Target, a bacterial thioredoxin family protein: MTEKAIFYHAGCSVCLDAEQVVADAIDPARYDVERVHLGETPGRVPEAENAGVRSVPALVLGGQAYHINFGAPIDALRA

Starting antibody Fv: VH: QVQLQQSGPELVRPGVSVKISCKGSGYNSTGHFYHWVKQSHAESLEWIGVILEPIGFANYNQKFKDKATMTVDISSSTAYLELARLTSEDSAIYYCARFGLSPDDDDYWGQGTLVTVSS VL: DIVMTQTPKFLLVSAGDKVTITCKASQSIYRGLTWYQQKPGQSPKLLIYYASNRHTGVPDRFTGSGYGTDFTFTISTVQAEDLAVYFCQQPSILHSTFGGGTKVEIK

Predicted complex (target, then binder):
Amino acid sequence: MTEKAIFYHAGCSVCLDAEQVVADAIDPARYDVERVHLGETPGRVPEAENAGVRSVPALVLGGQAYHINFGAPIDALRA
Amino acid sequence: QVQLQQSGPELVRPGVSVKISCKGSGYNSTGHFYHWVKQSHAESLEWIGVILEPIGFANYNQKFKDKATMTVDISSSTAYLELARLTSEDSAIYYCARFGLSPDDDDYWGQGTLVTVSS
Amino acid sequence: DIVMTQTPKFLLVSAGDKVTITCKASQSIYRGLTWYQQKPGQSPKLLIYYASNRHTGVPDRFTGSGYGTDFTFTISTVQAEDLAVYFCQQPSILHSTFGGGTKVEIK
Repeated sequence: MTEKAIFYHAGCSVCLDAEQVVADAIDPARYDVERVHLGETPGRVPEAENAGVRSVPALVLGGQAYHINFGAPIDALRA
Repeated sequence: QVQLQQSGPELVRPGVSVKISCKGSGYNSTGHFYHWVKQSHAESLEWIGVILEPIGFANYNQKFKDKATMTVDISSSTAYLELARLTSEDSAIYYCARFGLSPDDDDYWGQGTLVTVSS
Repeated sequence: DIVMTQTPKFLLVSAGDKVTITCKASQSIYRGLTWYQQKPGQSPKLLIYYASNRHTGVPDRFTGSGYGTDFTFTISTVQAEDLAVYFCQQPSILHSTFGGGTKVEIK
């Protein structure tokens, strides 16, 4: 049984590092990971905010937002 | 109420290894990061690394990469820190902690485990 | 690595004095800064998260402010029980770092 996870990022260098260290390490047999580029899809910023995301890169897993680093504040990504 | 309970103090000789435990209780047992922090003296806190149990992820401060190994036993909600080939420079208090997960979440620290390396 | 430079290293103050501690990050961490209090023989205790938010039960005399690289922690009227070492931290799981600490003593 797989659990849903969402990795939010904006394509910054910190986001690329976080993707390699965290998102690529997630076992796809255990987790269904959606990768969301908020710079390219700013219409998804409100869902990230509602999940508790304050900056990117961030991982939302089990209803919790995990800030991988504080690379860019989410309110700077609103379109 | 969330608690992180660490194993007791260790007095060891140089060159051996030690394994410190950190048992969590009072929270959702899945999806938790465990951080490890070394305190060599009152004004010295050093981050050792973090392990995220749901994905088997571990990330280490490069300074400790050849010294420390972090693991988690999911079934017992227990995180472990193993320190290899101990020297006097490894004598310190070692903490497990949950921090940096969300800016809106609480922060939790274990009581610390004193490791003393002496001949 | 993000270096956290914390000043001063030591303060000797009287009860009722204002204490100000600063923390500078070597690059922007936006509001991702935490302040801890560590009393002798105890684990670090969270006081302030996300630069300015007081943790539950923390008295109003403790405040934090800042954004980007420059952060300030203040005790408006220090009390005898505030004798501790204070630390700032940027809590990134890529590489978390702590400031060097500020020892506050009450004379």

The site combined a largely hydrophobic surface (V21, I26, Y31, L59, L61, Y66) with the H67–P73 stretch and nearby R54 and S55. Initially, CDR-H2 lay against V21, I26, Y31 and L61, CDR-H3 against R54, and CDR-L3 against V21 and I68.

Binder residues are marked HC (heavy chain) or LC (light chain) and numbered sequentially along each chain; unmarked residues are the target's. The baseline is the best design so far. All structures and changes in binding were computed, with nothing measured.

## Design 1

LC G32W with LC I93V left the predicted hold on the target about as it was. In CDR-L1, tryptophan reached S55, F70 and P73 and hydrogen-bonded to the G71 backbone, where glycine had made no lasting contact. The valine in CDR-L3 stayed on I68, adding a backbone hydrogen bond. However, the pose shifted and HC N59 left V21, possibly offsetting these gains.

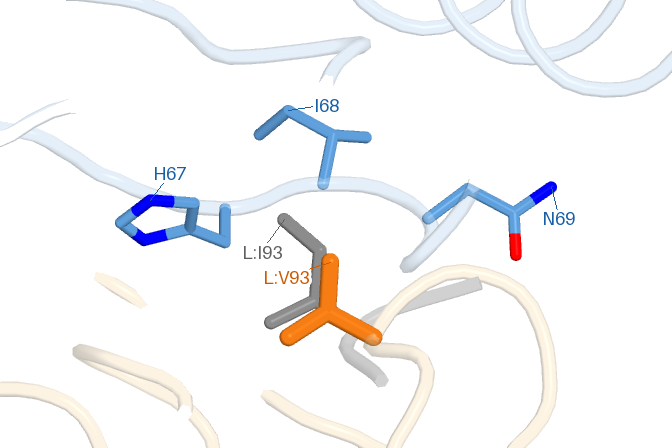
LC I93V beside H67, I68 and N69, with the old side chain gray, the new one orange and target residues blue. The close-ups each come from a single predicted structure, whose polar contacts are dashed; the discussion ignores those that don't recur across predictions.

## Design 2

In the model, HC G31K with HC P54I appeared to bind no better or worse. Lysine in CDR-H1 rested on Y66, which glycine had only grazed, while isoleucine in CDR-H2 traded proline's L61 contact for Y66. Extra bulk around that ring brought no evident benefit.

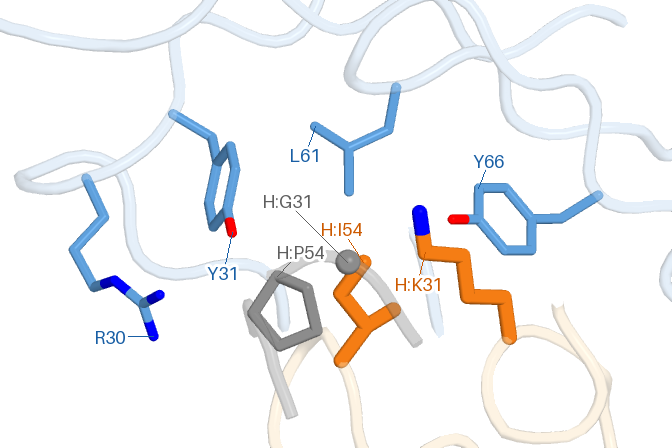
HC P54I and HC G31K with Y31, L61 and Y66.

## Design 3

LC Y30W and LC L94F, placed in the baseline, left predicted binding where it was. Neither aromatic residue at LC 30 engaged the target. Phenylalanine kept leucine's V21 contact and added D17, although a carboxylate offers a nonpolar ring little.

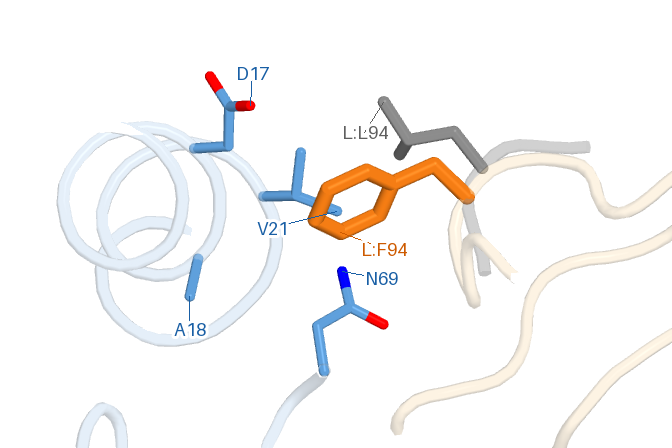
LC L94F near D17, A18, V21 and N69.

## Design 4

HC L101I with HC P103T left the modelled grip essentially unchanged. In CDR-H3, isoleucine lay against H67, N69 and F70, where leucine had merely brushed H67. Threonine gave up proline's R54 contact, so gain and loss may have cancelled.

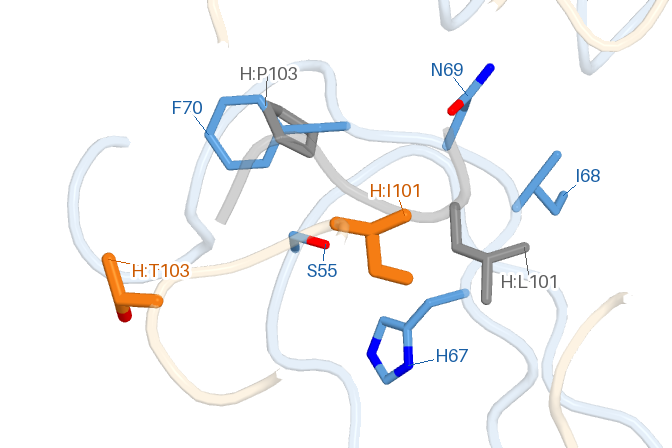
HC L101I and HC P103T with S55 and H67–F70.

## Design 5

LC S28A with LC S92Y appeared neither to help nor to harm computed binding. LC 28 remained clear of the target. Tyrosine reached V14 and N69, whereas serine had only skimmed N69, but HC N59 lost V21. The starting design remained the baseline.

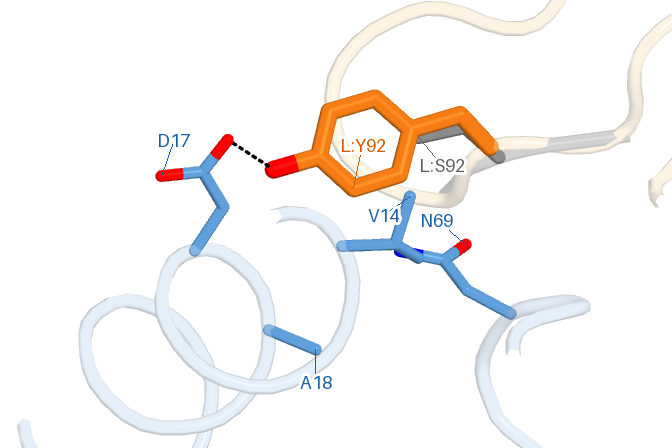
LC S92Y among V14, D17, A18 and N69.

## Design 6

HC T30S and LC G32Q shifted predicted binding favorably, and both were carried forward. HC 30 had no stable contact before or after. Glutamine, unlike glycine, reached V14 and hydrogen-bonded to the F70 backbone, making it the likelier contributor. Tryptophan had also found a backbone partner from here, but the slimmer, flexible amide may have fitted more easily.

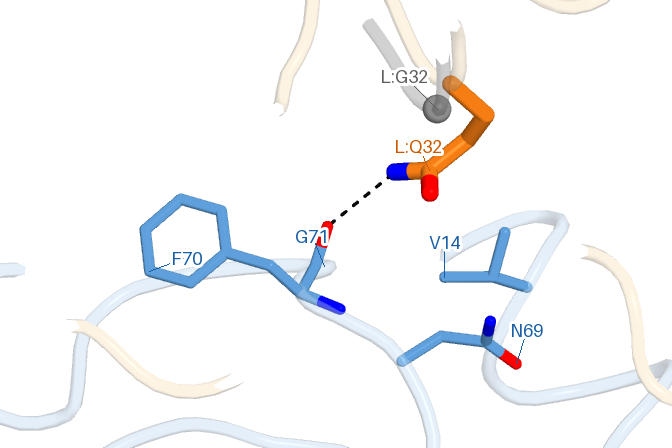
LC G32Q with V14, N69, F70 and G71.

## Design 7

LC Y50S with LC P91L left the predicted hold far looser. The CDR-L2 tyrosine had lain on F70 and hydrogen-bonded to the G71 backbone, while the CDR-L3 proline's backbone had bonded to N69. Serine lacks tyrosine's reach, and leucine lacks proline's rigidity. No reliable pose emerged, so the new contacts and each substitution's share of the loss were unknown.

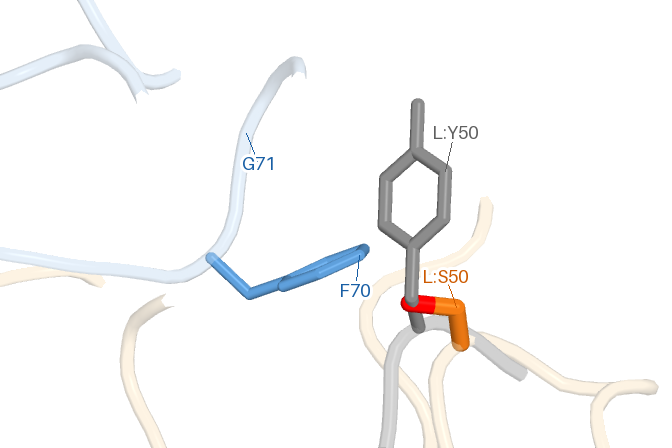
The site of LC Y50S, with F70 and G71.

## Design 8

In the model, HC S102D with HC D105A bound about as well as the baseline. Aspartate kept serine's H67 contact, while alanine removed the salt bridge between HC D105 and R54. That charge pair therefore seemed dispensable in this combination.

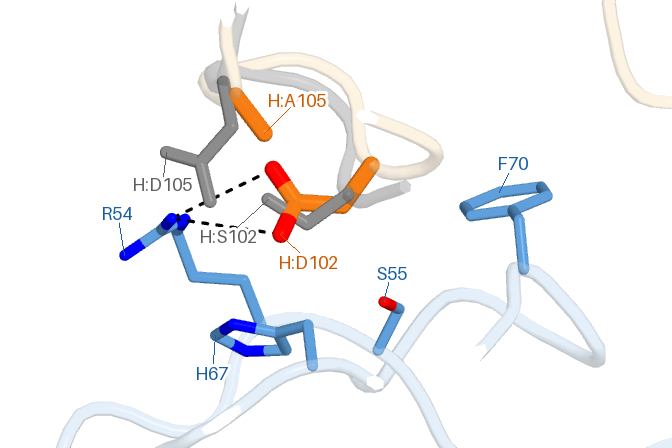
HC S102D and HC D105A with R54, S55, H67 and F70.

## Design 9

HC H32R and HC L52F moved predicted binding in a favorable direction, giving a new baseline. Arginine settled against Y66, which histidine had only brushed. In CDR-H2, phenylalanine retained leucine's Y66 contact and extended to L59, plausibly covering the hydrophobic patch more fully. LC I93 also gained A18.

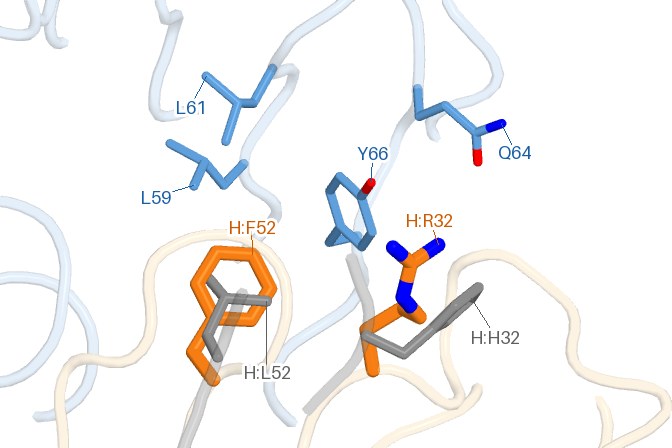
HC L52F and HC H32R with L59, L61, Q64 and Y66.

## Design 10

HC R32H with HC L101N tightened the predicted hold, and this became the baseline. Restoring histidine surrendered most of the Y66 contact, suggesting that arginine had not been essential. Asparagine kept leucine's contacts with I68 and N69, added H67, and hydrogen-bonded to the H67 and I68 backbone; its own backbone bonded to S55. A small amide probably suited these main-chain groups better than a hydrocarbon could.

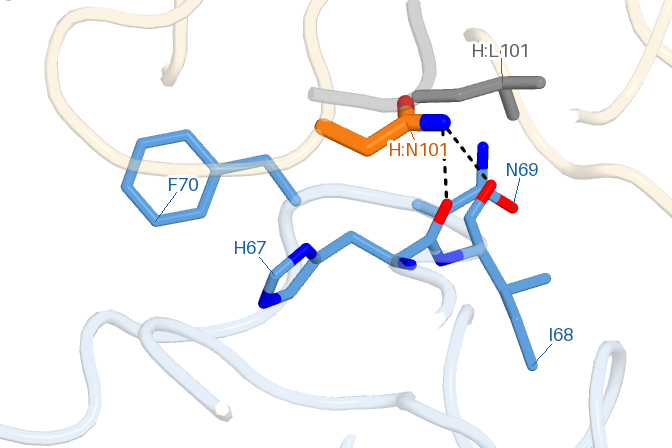
HC L101N alongside H67, I68, N69 and F70.

## Design 11

In the model, HC G31L with HC S102D appeared to bind worse. Leucine lay on Y66, which glycine had scarcely reached. Aspartate exchanged serine's H67 contact for a salt bridge with R54, and HC P103 lost F70. The charge pair may have come at the expense of the loop's fit.

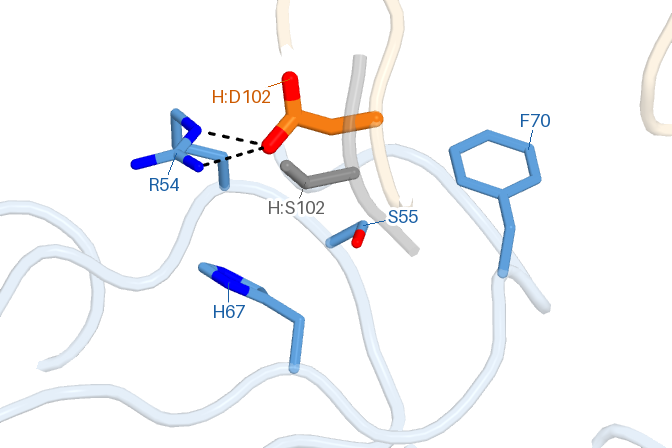
HC S102D with R54, S55, H67 and F70.

## Design 12

HC G31L and HC N101L shifted predicted binding sharply for the worse. This time HC L31 found no lasting contact. HC L101 kept the packing along H67–N69 and the backbone bond to S55, but could not replace asparagine's hydrogen bonds to the H67 and I68 backbone. LC I93 also lost its bond to N69. Similar packing apparently could not compensate for the missing amide.

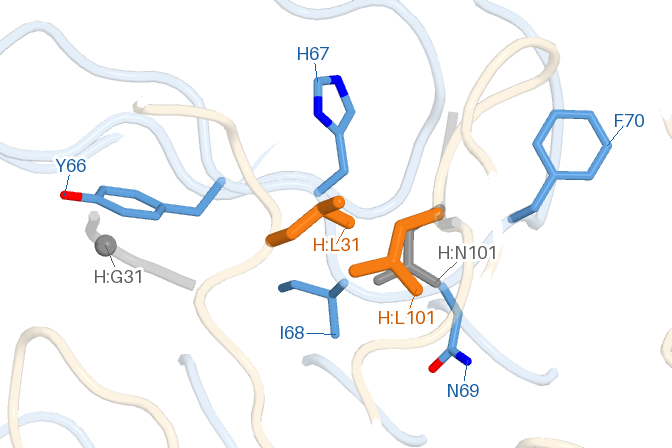
HC N101L and HC G31L with Y66–F70.

## Design 13

HC F52L with HC D105A left the modelled hold much looser. Leucine retained Y66 but lost L59, while HC 105 had no stable contact in this baseline or after substitution. HC I55 also lost L61, and HC N101 its bonds to S55 and H67, suggesting that the phenylalanine ring helped seat the neighboring loops.

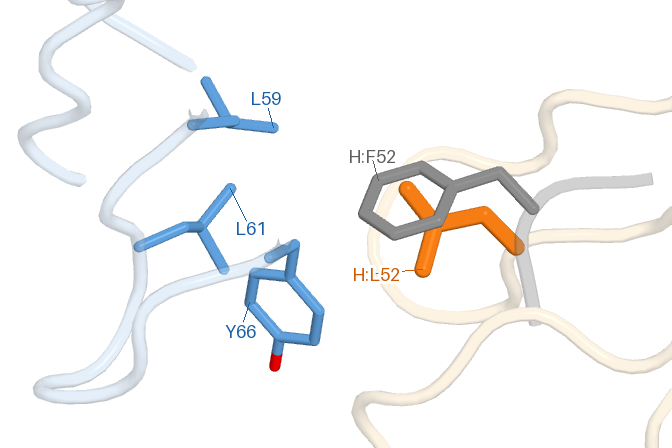
HC F52L with L59, L61 and Y66.

## Design 14

HC P54I with HC S102D appeared far worse at binding in the model. Isoleucine contacted Y66, as proline had. Aspartate kept H67 and formed a salt bridge with R54, but HC P103 lost R54 and HC I55 lost L61. Both substitutions had been tolerated in earlier pairings, and the contacts did not fully explain so large a drop.

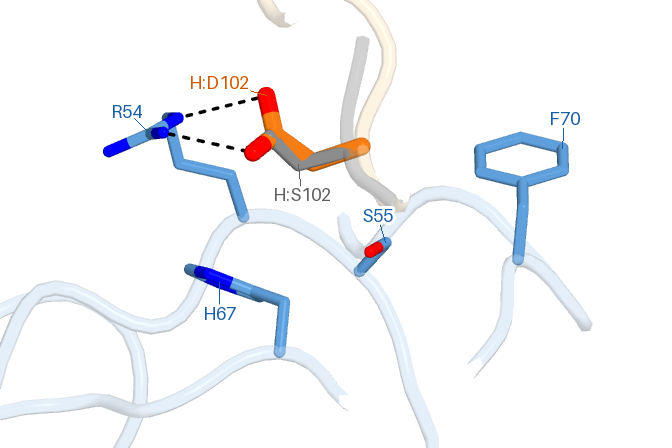
HC S102D beside R54, S55, H67 and F70.

## Design 15

HC A58T and HC S102D shifted computed binding unfavorably. HC 58 stayed off the target. Where serine had rested on H67, aspartate hydrogen-bonded to it and paired with R54. Again HC P103 lost R54 and HC I55 lost L61, so the new polar bonds may have displaced useful packing.

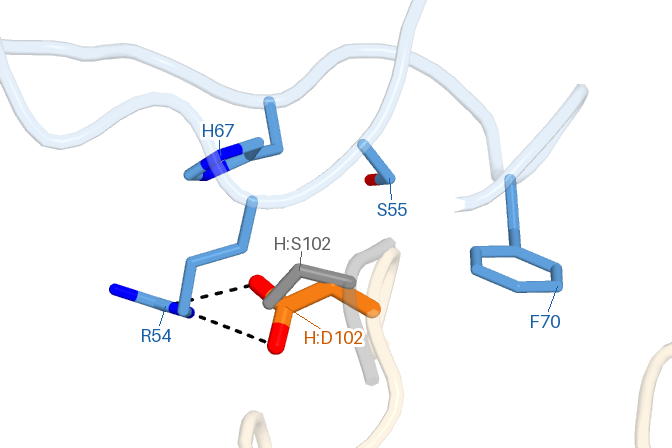
HC S102D near R54, S55, H67 and F70.

## Design 16

HC F52L with HC A58T greatly loosened the predicted hold. Threonine, like alanine, did not engage the target, and leucine again kept Y66 without reaching L59. HC P103 lost R54, and LC I93 lost A18. The resemblance to design 13 pointed to the missing ring, although HC F52L was never tested alone.

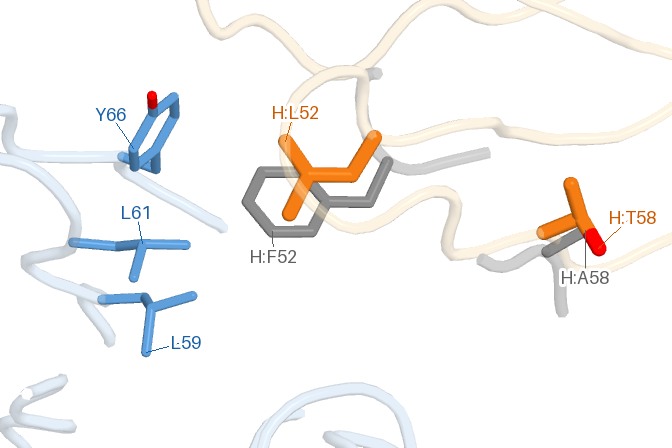
HC F52L and HC A58T with L59, L61 and Y66.

## Design 17

In the model, HC N101L with HC S102D bound far worse. Leucine again forfeited the hydrogen bonds to the H67 and I68 backbone, and aspartate left H67 for a salt bridge with R54. Further away, LC Y50 lost its bond to G71 and HC N59 left V21. The charge pair did not appear to make up for these losses.

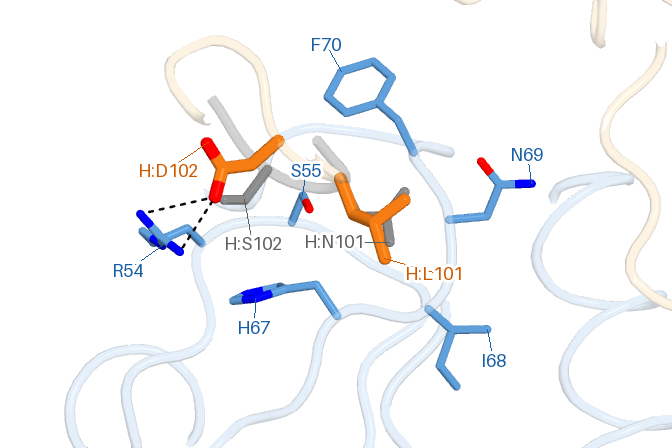
HC N101L and HC S102D with R54, S55 and H67–F70.

## Design 18

HC F52Y and HC P103Y shifted predicted binding very unfavorably. HC Y52 contacted L61 instead of L59 and Y66. HC Y103 kept R54 and gained H67 and a hydrogen bond to S55, but lost proline's F70 contact. The pose moved, costing HC F33 its I68 contact and HC N101 its S55 bond. Either a hydroxyl in the hydrophobic patch or a bulkier, less constrained CDR-H3 could have been responsible.

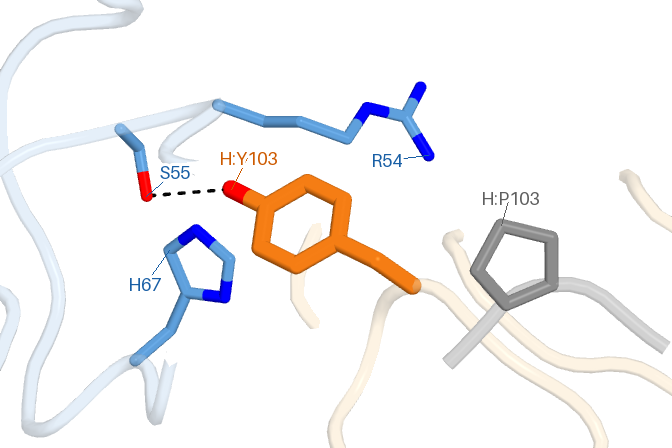
HC P103Y with R54, S55 and H67.

## The final design and what the target favored

Design 10 was the best overall, with a confidently modelled interface and far better predicted binding than the start. It carried HC T30S, HC L52F, HC L101N and LC G32Q.

Final sequence: VH: QVQLQQSGPELVRPGVSVKISCKGSGYNSSGHFYHWVKQSHAESLEWIGVIFEPIGFANYNQKFKDKATMTVDISSSTAYLELARLTSEDSAIYYCARFGNSPDDDDYWGQGTLVTVSS VL: DIVMTQTPKFLLVSAGDKVTITCKASQSIYRQLTWYQQKPGQSPKLLIYYASNRHTGVPDRFTGSGYGTDFTFTISTVQAEDLAVYFCQQPSILHSTFGGGTKVEIK

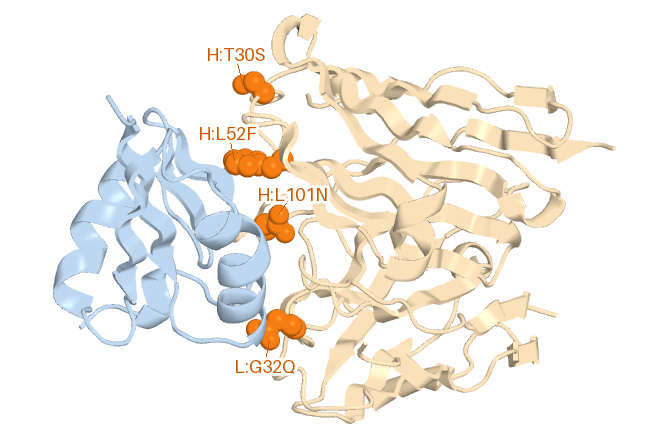
The final complex, with the target pale blue, the binder pale orange and side chains that differ from the start as orange spheres.

The predictions favored hydrophobic side chains over the target's nonpolar surface: phenylalanine at HC 52 spanning L59 and Y66, supported by HC I55 on I26, Y31 and L61, and HC F33 on V22 and I68. HC F57, LC I93 and LC L94 covered V21.

Along H67–G71, they favored polar groups able to meet the target's backbone. These were asparagine at HC 101 for H67 and I68, and glutamine at LC 32, which rested on V14 and bonded to G71 in the final model. LC Y50 supplied a ring for F70 and a hydrogen bond to G71, while the backbones of LC P91 and LC I93 engaged N69.

Since substitutions came in pairs, individual effects remained inferences. The predictions argued against leucine at HC 52 or HC 101, replacing LC Y50 and LC P91 together, and paired tyrosines at HC 52 and HC 103. They also favored keeping serine at HC 102: designs with aspartate there never improved, and fared worse whenever it paired with R54.